# Design review: a minibinder against a FabA-like protein

The target is a FabA-like domain-containing protein from Pseudomonadota, and the sequence used here may be one domain of it. Its site combines a largely nonpolar helix bearing acidic side chains, a neighboring strand and the surrounding loops.

Target sequence: MEFVVDAGHPALPGHFPGRPVVPGVVVLDRVVAAIESASGPLPPLRLPQVKFLQPLLPGQLARIELEPVATAPAGRWRFRVLRGEATIATGEIVAEAAPA

Starting binder, 91 residues: NKLPPFLIAQENGLIIAVDGYDEVNGAYPFLVLNTSKRKVFVRPFPPKNESQEELVERVVKKIREDGIVSEEEEEIVRKLVRKLIKEIFSQ

The starting binder meets this site mainly through its strands. Its Leu31 lies against target Pro23 and Val25, its Leu33 against Leu28 and Asp29, and its Arg38 forms salt bridges with Asp29 and Glu36. On one flank, binder Gln10 and Thr35 hydrogen-bond to the target backbone at Leu47 and Leu45. On the other, binder Asp19, Asp22 and Pro29 meet the target loop running from His15 to Pro17.

All structures and outcomes here are computed predictions, and none comes from a laboratory measurement. Each round alters the parent sequence, meaning the best design so far, and its changes carry forward only if predicted affinity increases.

## Round 1: Q10E

Q10E leaves predicted affinity about the same. On the binder's first strand, glutamate keeps glutamine's contact with target Leu47 and the hydrogen bond to its backbone, and also leans on target Arg46. The new charge forms no salt bridge, and binder Thr35 loses its hydrogen bond. Gln10 stays.

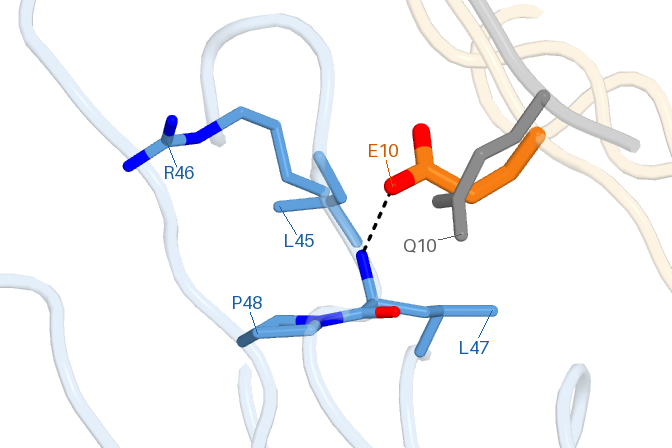
Q10E beside target Leu45, Arg46, Leu47 and Pro48, with the old side chain gray, the new one orange and the target's residues blue. These views use one predicted model apiece and draw its polar contacts as dashes; the discussion ignores those that don't recur across predictions.

## Round 2: Q10G, N12L and L33R

With Q10G, N12L and L33R, predicted affinity decreases sharply. The binder can no longer be placed reliably, so only the old contacts offer clues. Glycine removes the side chain that reaches target Leu47, while arginine puts a charge where leucine meets target Leu28 and Asp29. Binder Asn12, in a loop, only grazes target Pro44 in the parent sequence. The three effects cannot be separated.

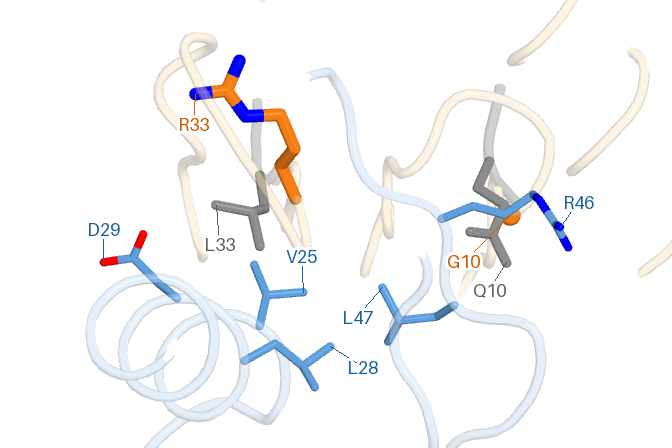
L33R and Q10G overlaid on the parent's pose, near target Val25, Leu28, Asp29, Arg46 and Leu47.

## Round 3: L33I, V40L and R78K

Combining L33I, V40L and R78K decreases predicted affinity. On the binder's third strand, Ile33 keeps target Asp29 but trades Leu28 for Val25. On the fourth, Leu40 gives up target Asp29 and only skims His9, Val25 and Val26. Binder position 78, in a helix, has no lasting target contact either way. Contacts with target His15 and Phe16 also lapse elsewhere, suggesting a shifted fit that this round cannot pin on one change.

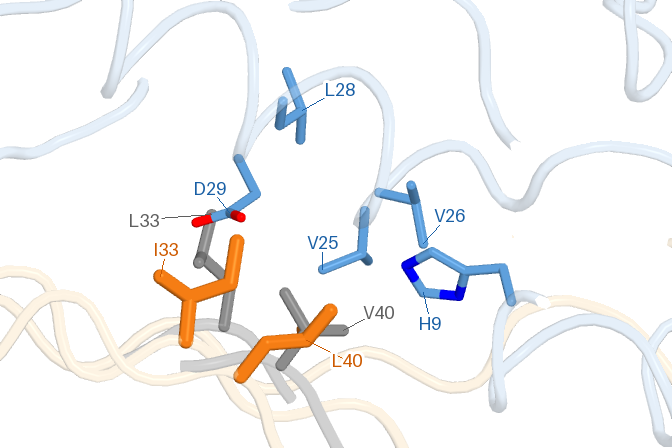
L33I and V40L among target His9, Val25, Val26, Leu28 and Asp29.

## Round 4: T35L, S36A and P44S

After T35L, S36A and P44S, predicted affinity is essentially unchanged. In a binder loop, Leu35 loses threonine's hydrogen bond to target Leu45 but rests against both Leu45 and Val32, and Ala36 drops a faint contact with target Pro44. Binder Ser44 gains a hydrogen bond to the backbone of target Gly14. Elsewhere, binder Asp22 pairs with target Arg19 while binder Asp19 loses backbone hydrogen bonds, so gains and losses may cancel.

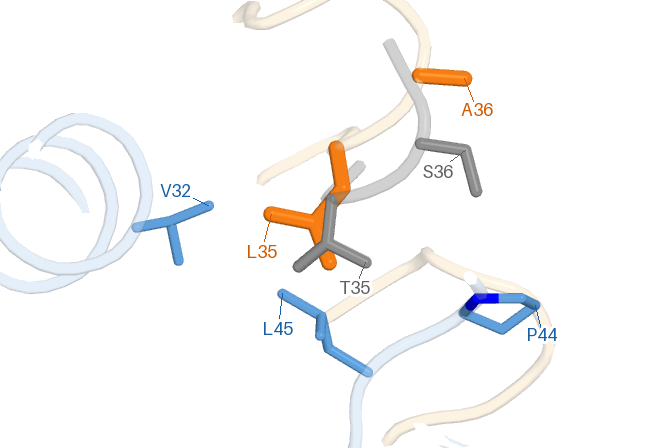
T35L and S36A next to target Val32, Pro44 and Leu45.

## Round 5: R38S

R38S makes little difference to predicted affinity. Arginine on the binder's fourth strand forms salt bridges with target Asp29 and Glu36 and lies along Val32 and Ala33, whereas serine scarcely reaches Asp29. Those salt bridges evidently add little here, perhaps because pairing charges only just repays the cost of taking them out of water.

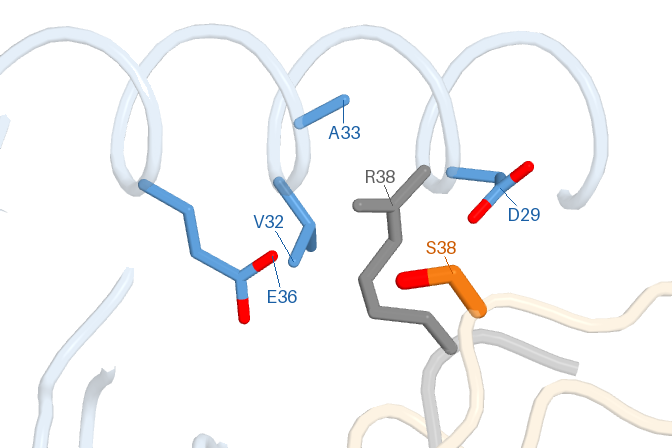
R38S facing target Asp29, Val32, Ala33 and Glu36.

## Round 6: V40L

With V40L alone, predicted affinity holds steady. The longer side chain exchanges contact with target Asp29 for the nonpolar Val25 and Val26, so either aliphatic residue seems to fit. That makes L33I the likelier source of the decrease in round 3, though a combined effect remains possible.

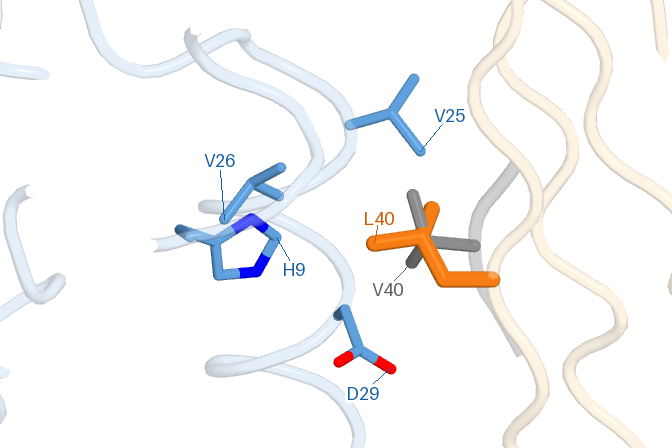
V40L near target His9, Val25, Val26 and Asp29.

## Round 7: G13F, N25V and L33R

G13F, N25V and L33R bring a large decrease in predicted affinity, and no dependable complex emerges. In the parent sequence, the binder loop residues Gly13 and Asn25 make only light contacts, the first with target Pro44 and Leu45, the second with Pro17. L33R is shared with round 2 and is a plausible cause, but a bulky ring in place of glycine could be equally disruptive.

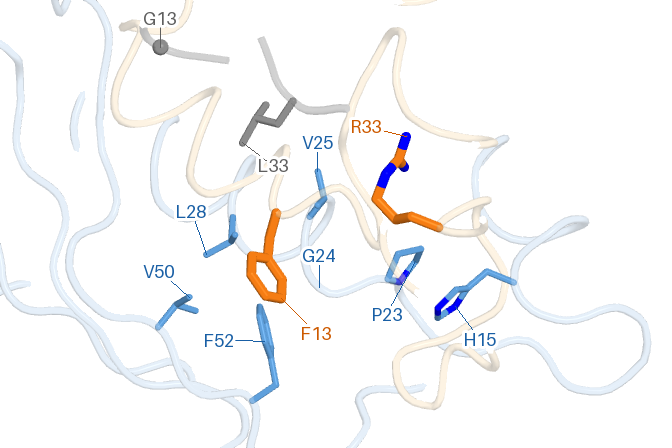
L33R and G13F overlaid on the parent's pose, with target residues including His15, Val25, Leu28 and Phe52.

## Round 8: F6I, L31P and L33P

F6I, L31P and L33P together decrease predicted affinity steeply, leaving the binder's position uncertain. F6I removes the ring that meets target Gly24 and Phe52. The prolines replace third-strand leucines that cover target Pro23, Val25, Leu28 and Asp29. Proline lacks the amide hydrogen used in strand pairing, so damage to the binder's sheet is likely, although no single change is isolated.

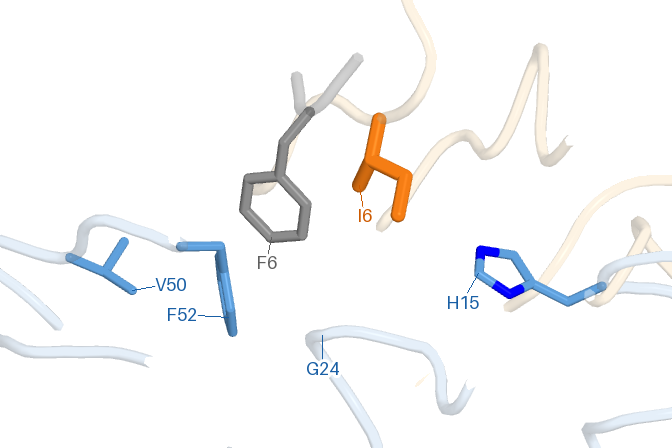
F6I overlaid on the parent's pose, near target His15, Gly24, Val50 and Phe52.

## Round 9: G13W

G13W by itself greatly decreases predicted affinity, and the variant has no trustworthy placement. Binder Gly13 only brushes target Pro44 and Leu45, but light contact need not mean spare room. Tryptophan may collide with that target loop, or the binder's own loop may need backbone angles that favor glycine. Either reading would also fit G13F in round 7.

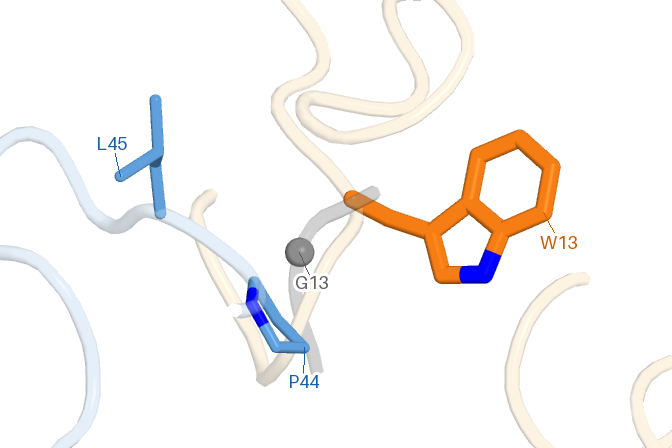
G13W overlaid on the parent's pose, beside target Pro44 and Leu45.

## Round 10: A17I, P29Q and T35D

With A17I, P29Q and T35D, predicted affinity decreases. The new contacts cannot be read with confidence. Isoleucine adds bulk to the binder's second strand near target Val25, glutamine replaces a ring resting on target His15, and aspartate brings a charge to where threonine bonds with the backbone of target Leu45. Any of these could contribute.

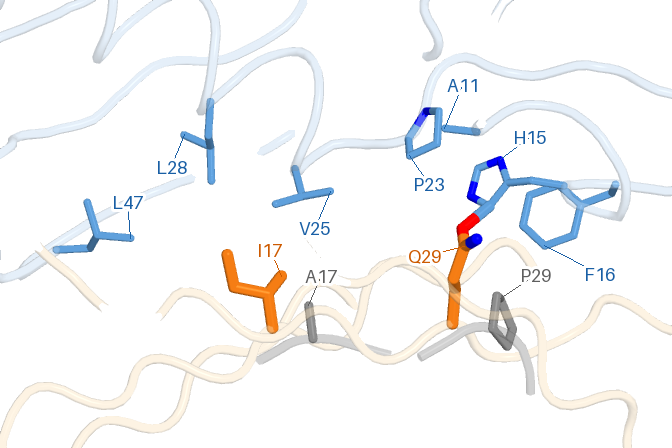
P29Q and A17I with target residues including His15, Phe16, Pro23 and Val25.

## Round 11: L33P

On its own, L33P causes a large decrease in predicted affinity. No reliable arrangement of the complex remains. Proline probably both strips the leucine contact from target Leu28 and Asp29 and distorts the binder's third strand. This change could account for round 8, though that does not clear the other two made there.

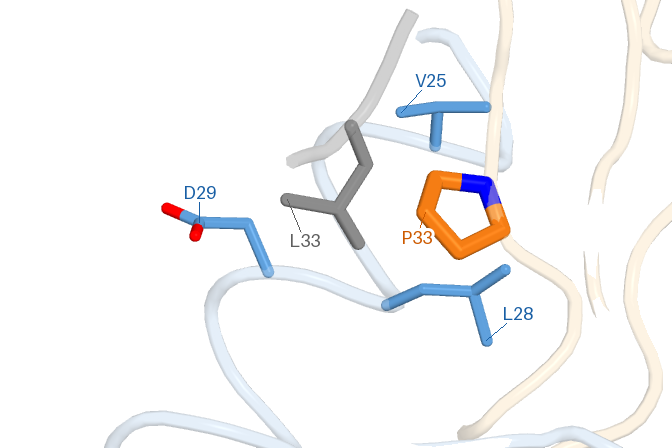
L33P overlaid on the parent's pose, against target Val25, Leu28 and Asp29.

## Round 12: A27Q

A27Q increases predicted affinity and enters the parent sequence. Alanine in this binder loop has no lasting target contact, and glutamine only just reaches target Pro17, which hardly explains the gain.

The benefit may be indirect. Binder Asp22 trades its contact with target Pro17 for a salt bridge to Arg19, binder Asn25 settles onto that proline, and binder Val40 meets target Val25. Meanwhile, binder Asp19 loses its backbone hydrogen bonds with target His15 and Gly24.

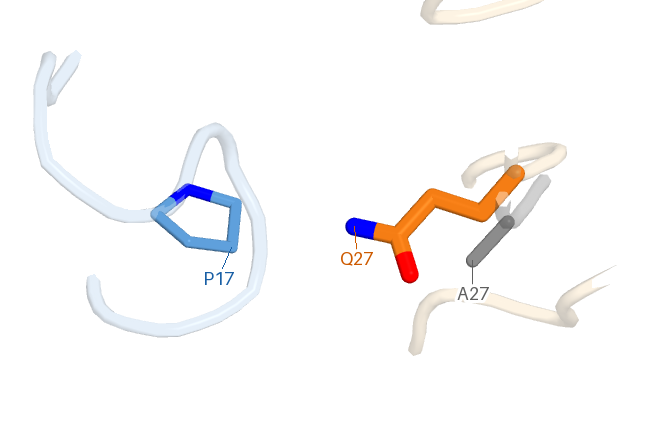
A27Q beside target Pro17.

## Round 13: D19N, P29V and S70K

With D19N, P29V and S70K, predicted affinity increases, and all three carry forward. Beforehand, binder Asp19 hydrogen-bonds to target His15 and binder Pro29 rests on target Phe16. Their replacements, on the second and third strands, touch that loop only lightly. Binder position 70, in a loop, makes no steady contact in either form.

Binder Gln27 now hydrogen-bonds to the backbone of target Gly14, while binder Leu31 loses target Pro23. Removing a charge and replacing proline with strand-friendly valine may help this region settle, but the credit belongs to the set.

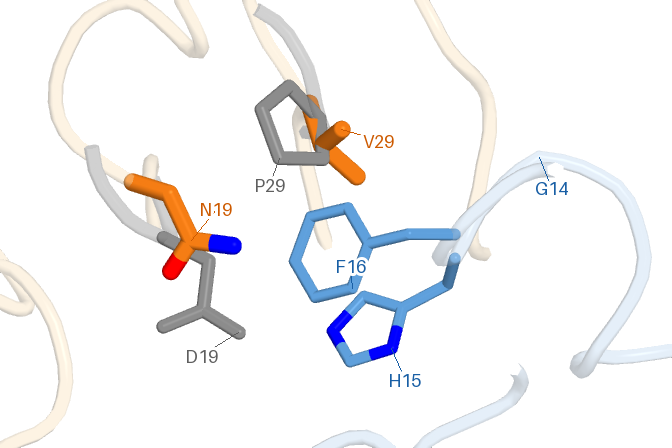
D19N and P29V near target Gly14, His15 and Phe16.

## Round 14: L3E

L3E has no appreciable effect on predicted affinity. In the current parent sequence, Leu3 near the binder's amino terminus lies against target Phe52 and Pro55. Glutamate retains only a glancing contact with Phe52, suggesting that this nonpolar contact contributes little. Leu3 stays.

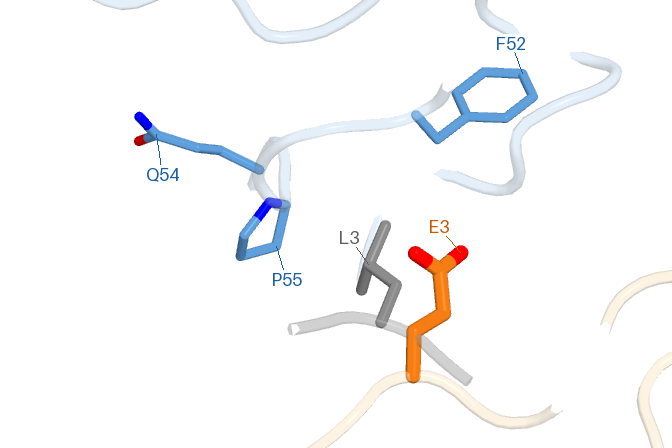
L3E next to target Phe52, Gln54 and Pro55.

## Round 15: I68V

After I68V, predicted affinity stays level. Neither residue in this binder loop makes a persistent target contact, so a neutral result is reasonable for so small a trim. Binder Val40 loses contact with target Val26 at no evident cost.

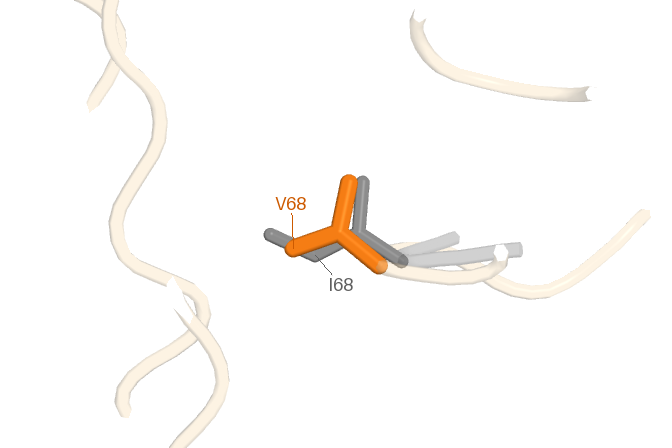
I68V, with no target residue close enough to be drawn.

## Round 16: L33I

Made alone, L33I decreases predicted affinity. Both side chains meet target Val25, Leu28 and Asp29, so the contact partners do not explain the difference. Isoleucine branches closer to the backbone and may fit the target helix less snugly. This agrees with round 3 and suggests that shape matters here as well as hydrophobicity.

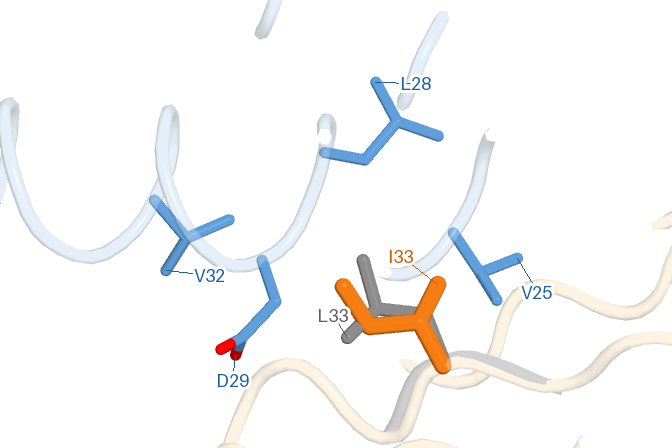
L33I against target Val25, Leu28, Asp29 and Val32.

## Round 17: I15V

I15V leaves predicted affinity roughly where it is. The shorter side chain on the binder's second strand keeps only slight contact with target Leu47. Elsewhere, binder Asn19 gains a hydrogen bond to target His15, and binder Pro44 loses target Gly14. The fuller isoleucine contact appears either dispensable or compensated.

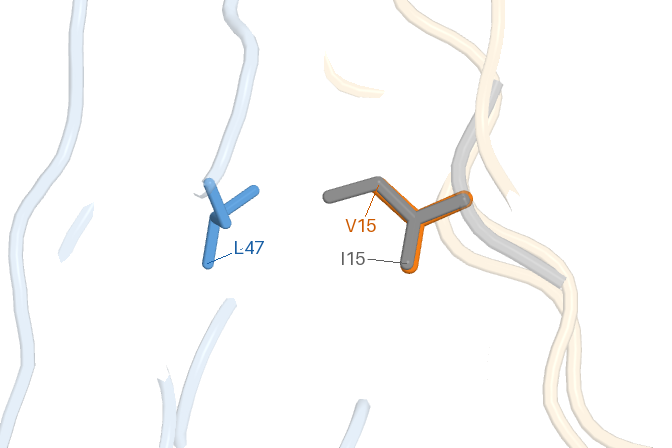
I15V beside target Leu47.

## Round 18: T35L

With T35L as the only change, predicted affinity decreases. Leucine still touches target Leu45 but has no hydroxyl to bond with its backbone. The binder also loses contacts at target Glu36 and Val26 and gains others at His15, Phe16 and Pro23.

The missing hydrogen bond is an incomplete explanation, since it also disappears without penalty in rounds 1, 4 and 5. Round 4 includes T35L itself, so the cost probably depends on the accompanying changes or the parent sequence.

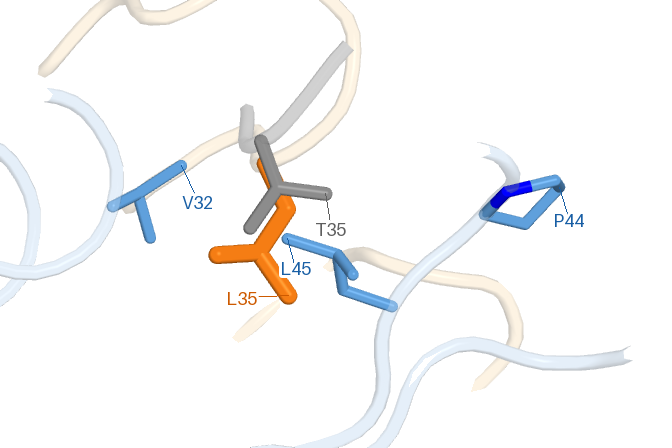
T35L near target Val32, Pro44 and Leu45.

## Round 19: L3Y, V32I and V42A

L3Y, V32I and V42A together decrease predicted affinity. Binder Tyr3 loses leucine's contacts with target Phe52 and Pro55, and binder position 32 only skims target Val25 before and after. On the binder's fourth strand, Ala42 keeps target Ala11 and Pro23 but no longer reaches His15. Since position 3 tolerates glutamate, V42A is a plausible cause, though it is not tested alone.

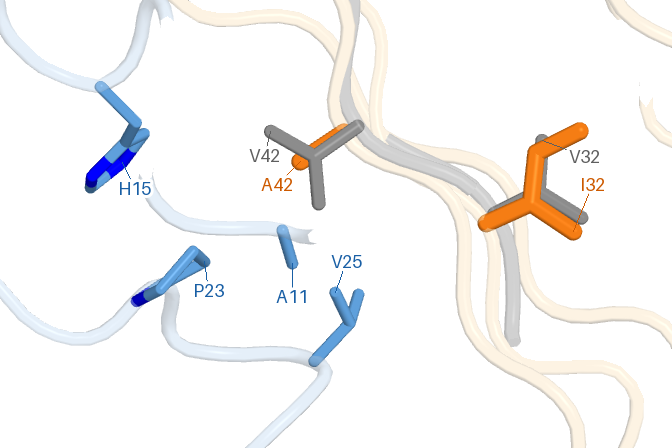
V42A and V32I with target Ala11, His15, Pro23 and Val25.

## The resulting design

The best design carries A27Q, D19N, P29V and S70K. Its predicted affinity is far higher than that of the starting binder, and its interface is modelled with confidence.

Final sequence: NKLPPFLIAQENGLIIAVNGYDEVNGQYVFLVLNTSKRKVFVRPFPPKNESQEELVERVVKKIREDGIVKEEEEEIVRKLVRKLIKEIFSQ

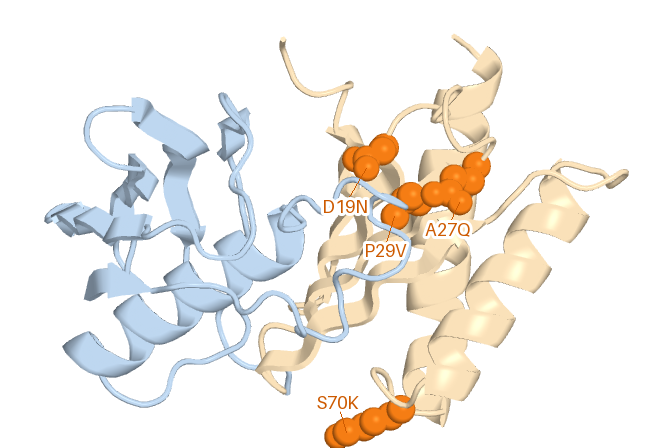
The final complex, with the target pale blue, the binder pale orange and side chains that differ from the start as orange spheres.

## What this target wants from a binder

The predictions favor an intact sheet presenting aliphatic side chains to the target helix around Val25, Val26 and Leu28. Binder Leu31, Leu33 and Val40 form this face. Position 33 prefers leucine even over isoleucine, whereas position 40 accepts valine or leucine. Binder Val42 extends the face to target Ala11, His15 and Pro23 and is probably worth keeping.

At the flanks, the favored design uses neutral polar side chains to reach the target backbone: binder Gln27 to Gly14, Thr35 to Leu45 and Gln10 to Leu47, although glutamate also serves at position 10. The Gln27 bond appears once the binder has Asn19, Val29 and Lys70, which are supported only as a group. Binder Arg38, Leu3 and Ile15 each give up contact at little predicted cost.

The predictions argue for keeping binder Gly13 rather than a bulky aromatic residue, and Thr35 rather than leucine in the final sequence. At binder position 33, they advise against proline, isoleucine and probably arginine, which is seen only alongside other changes.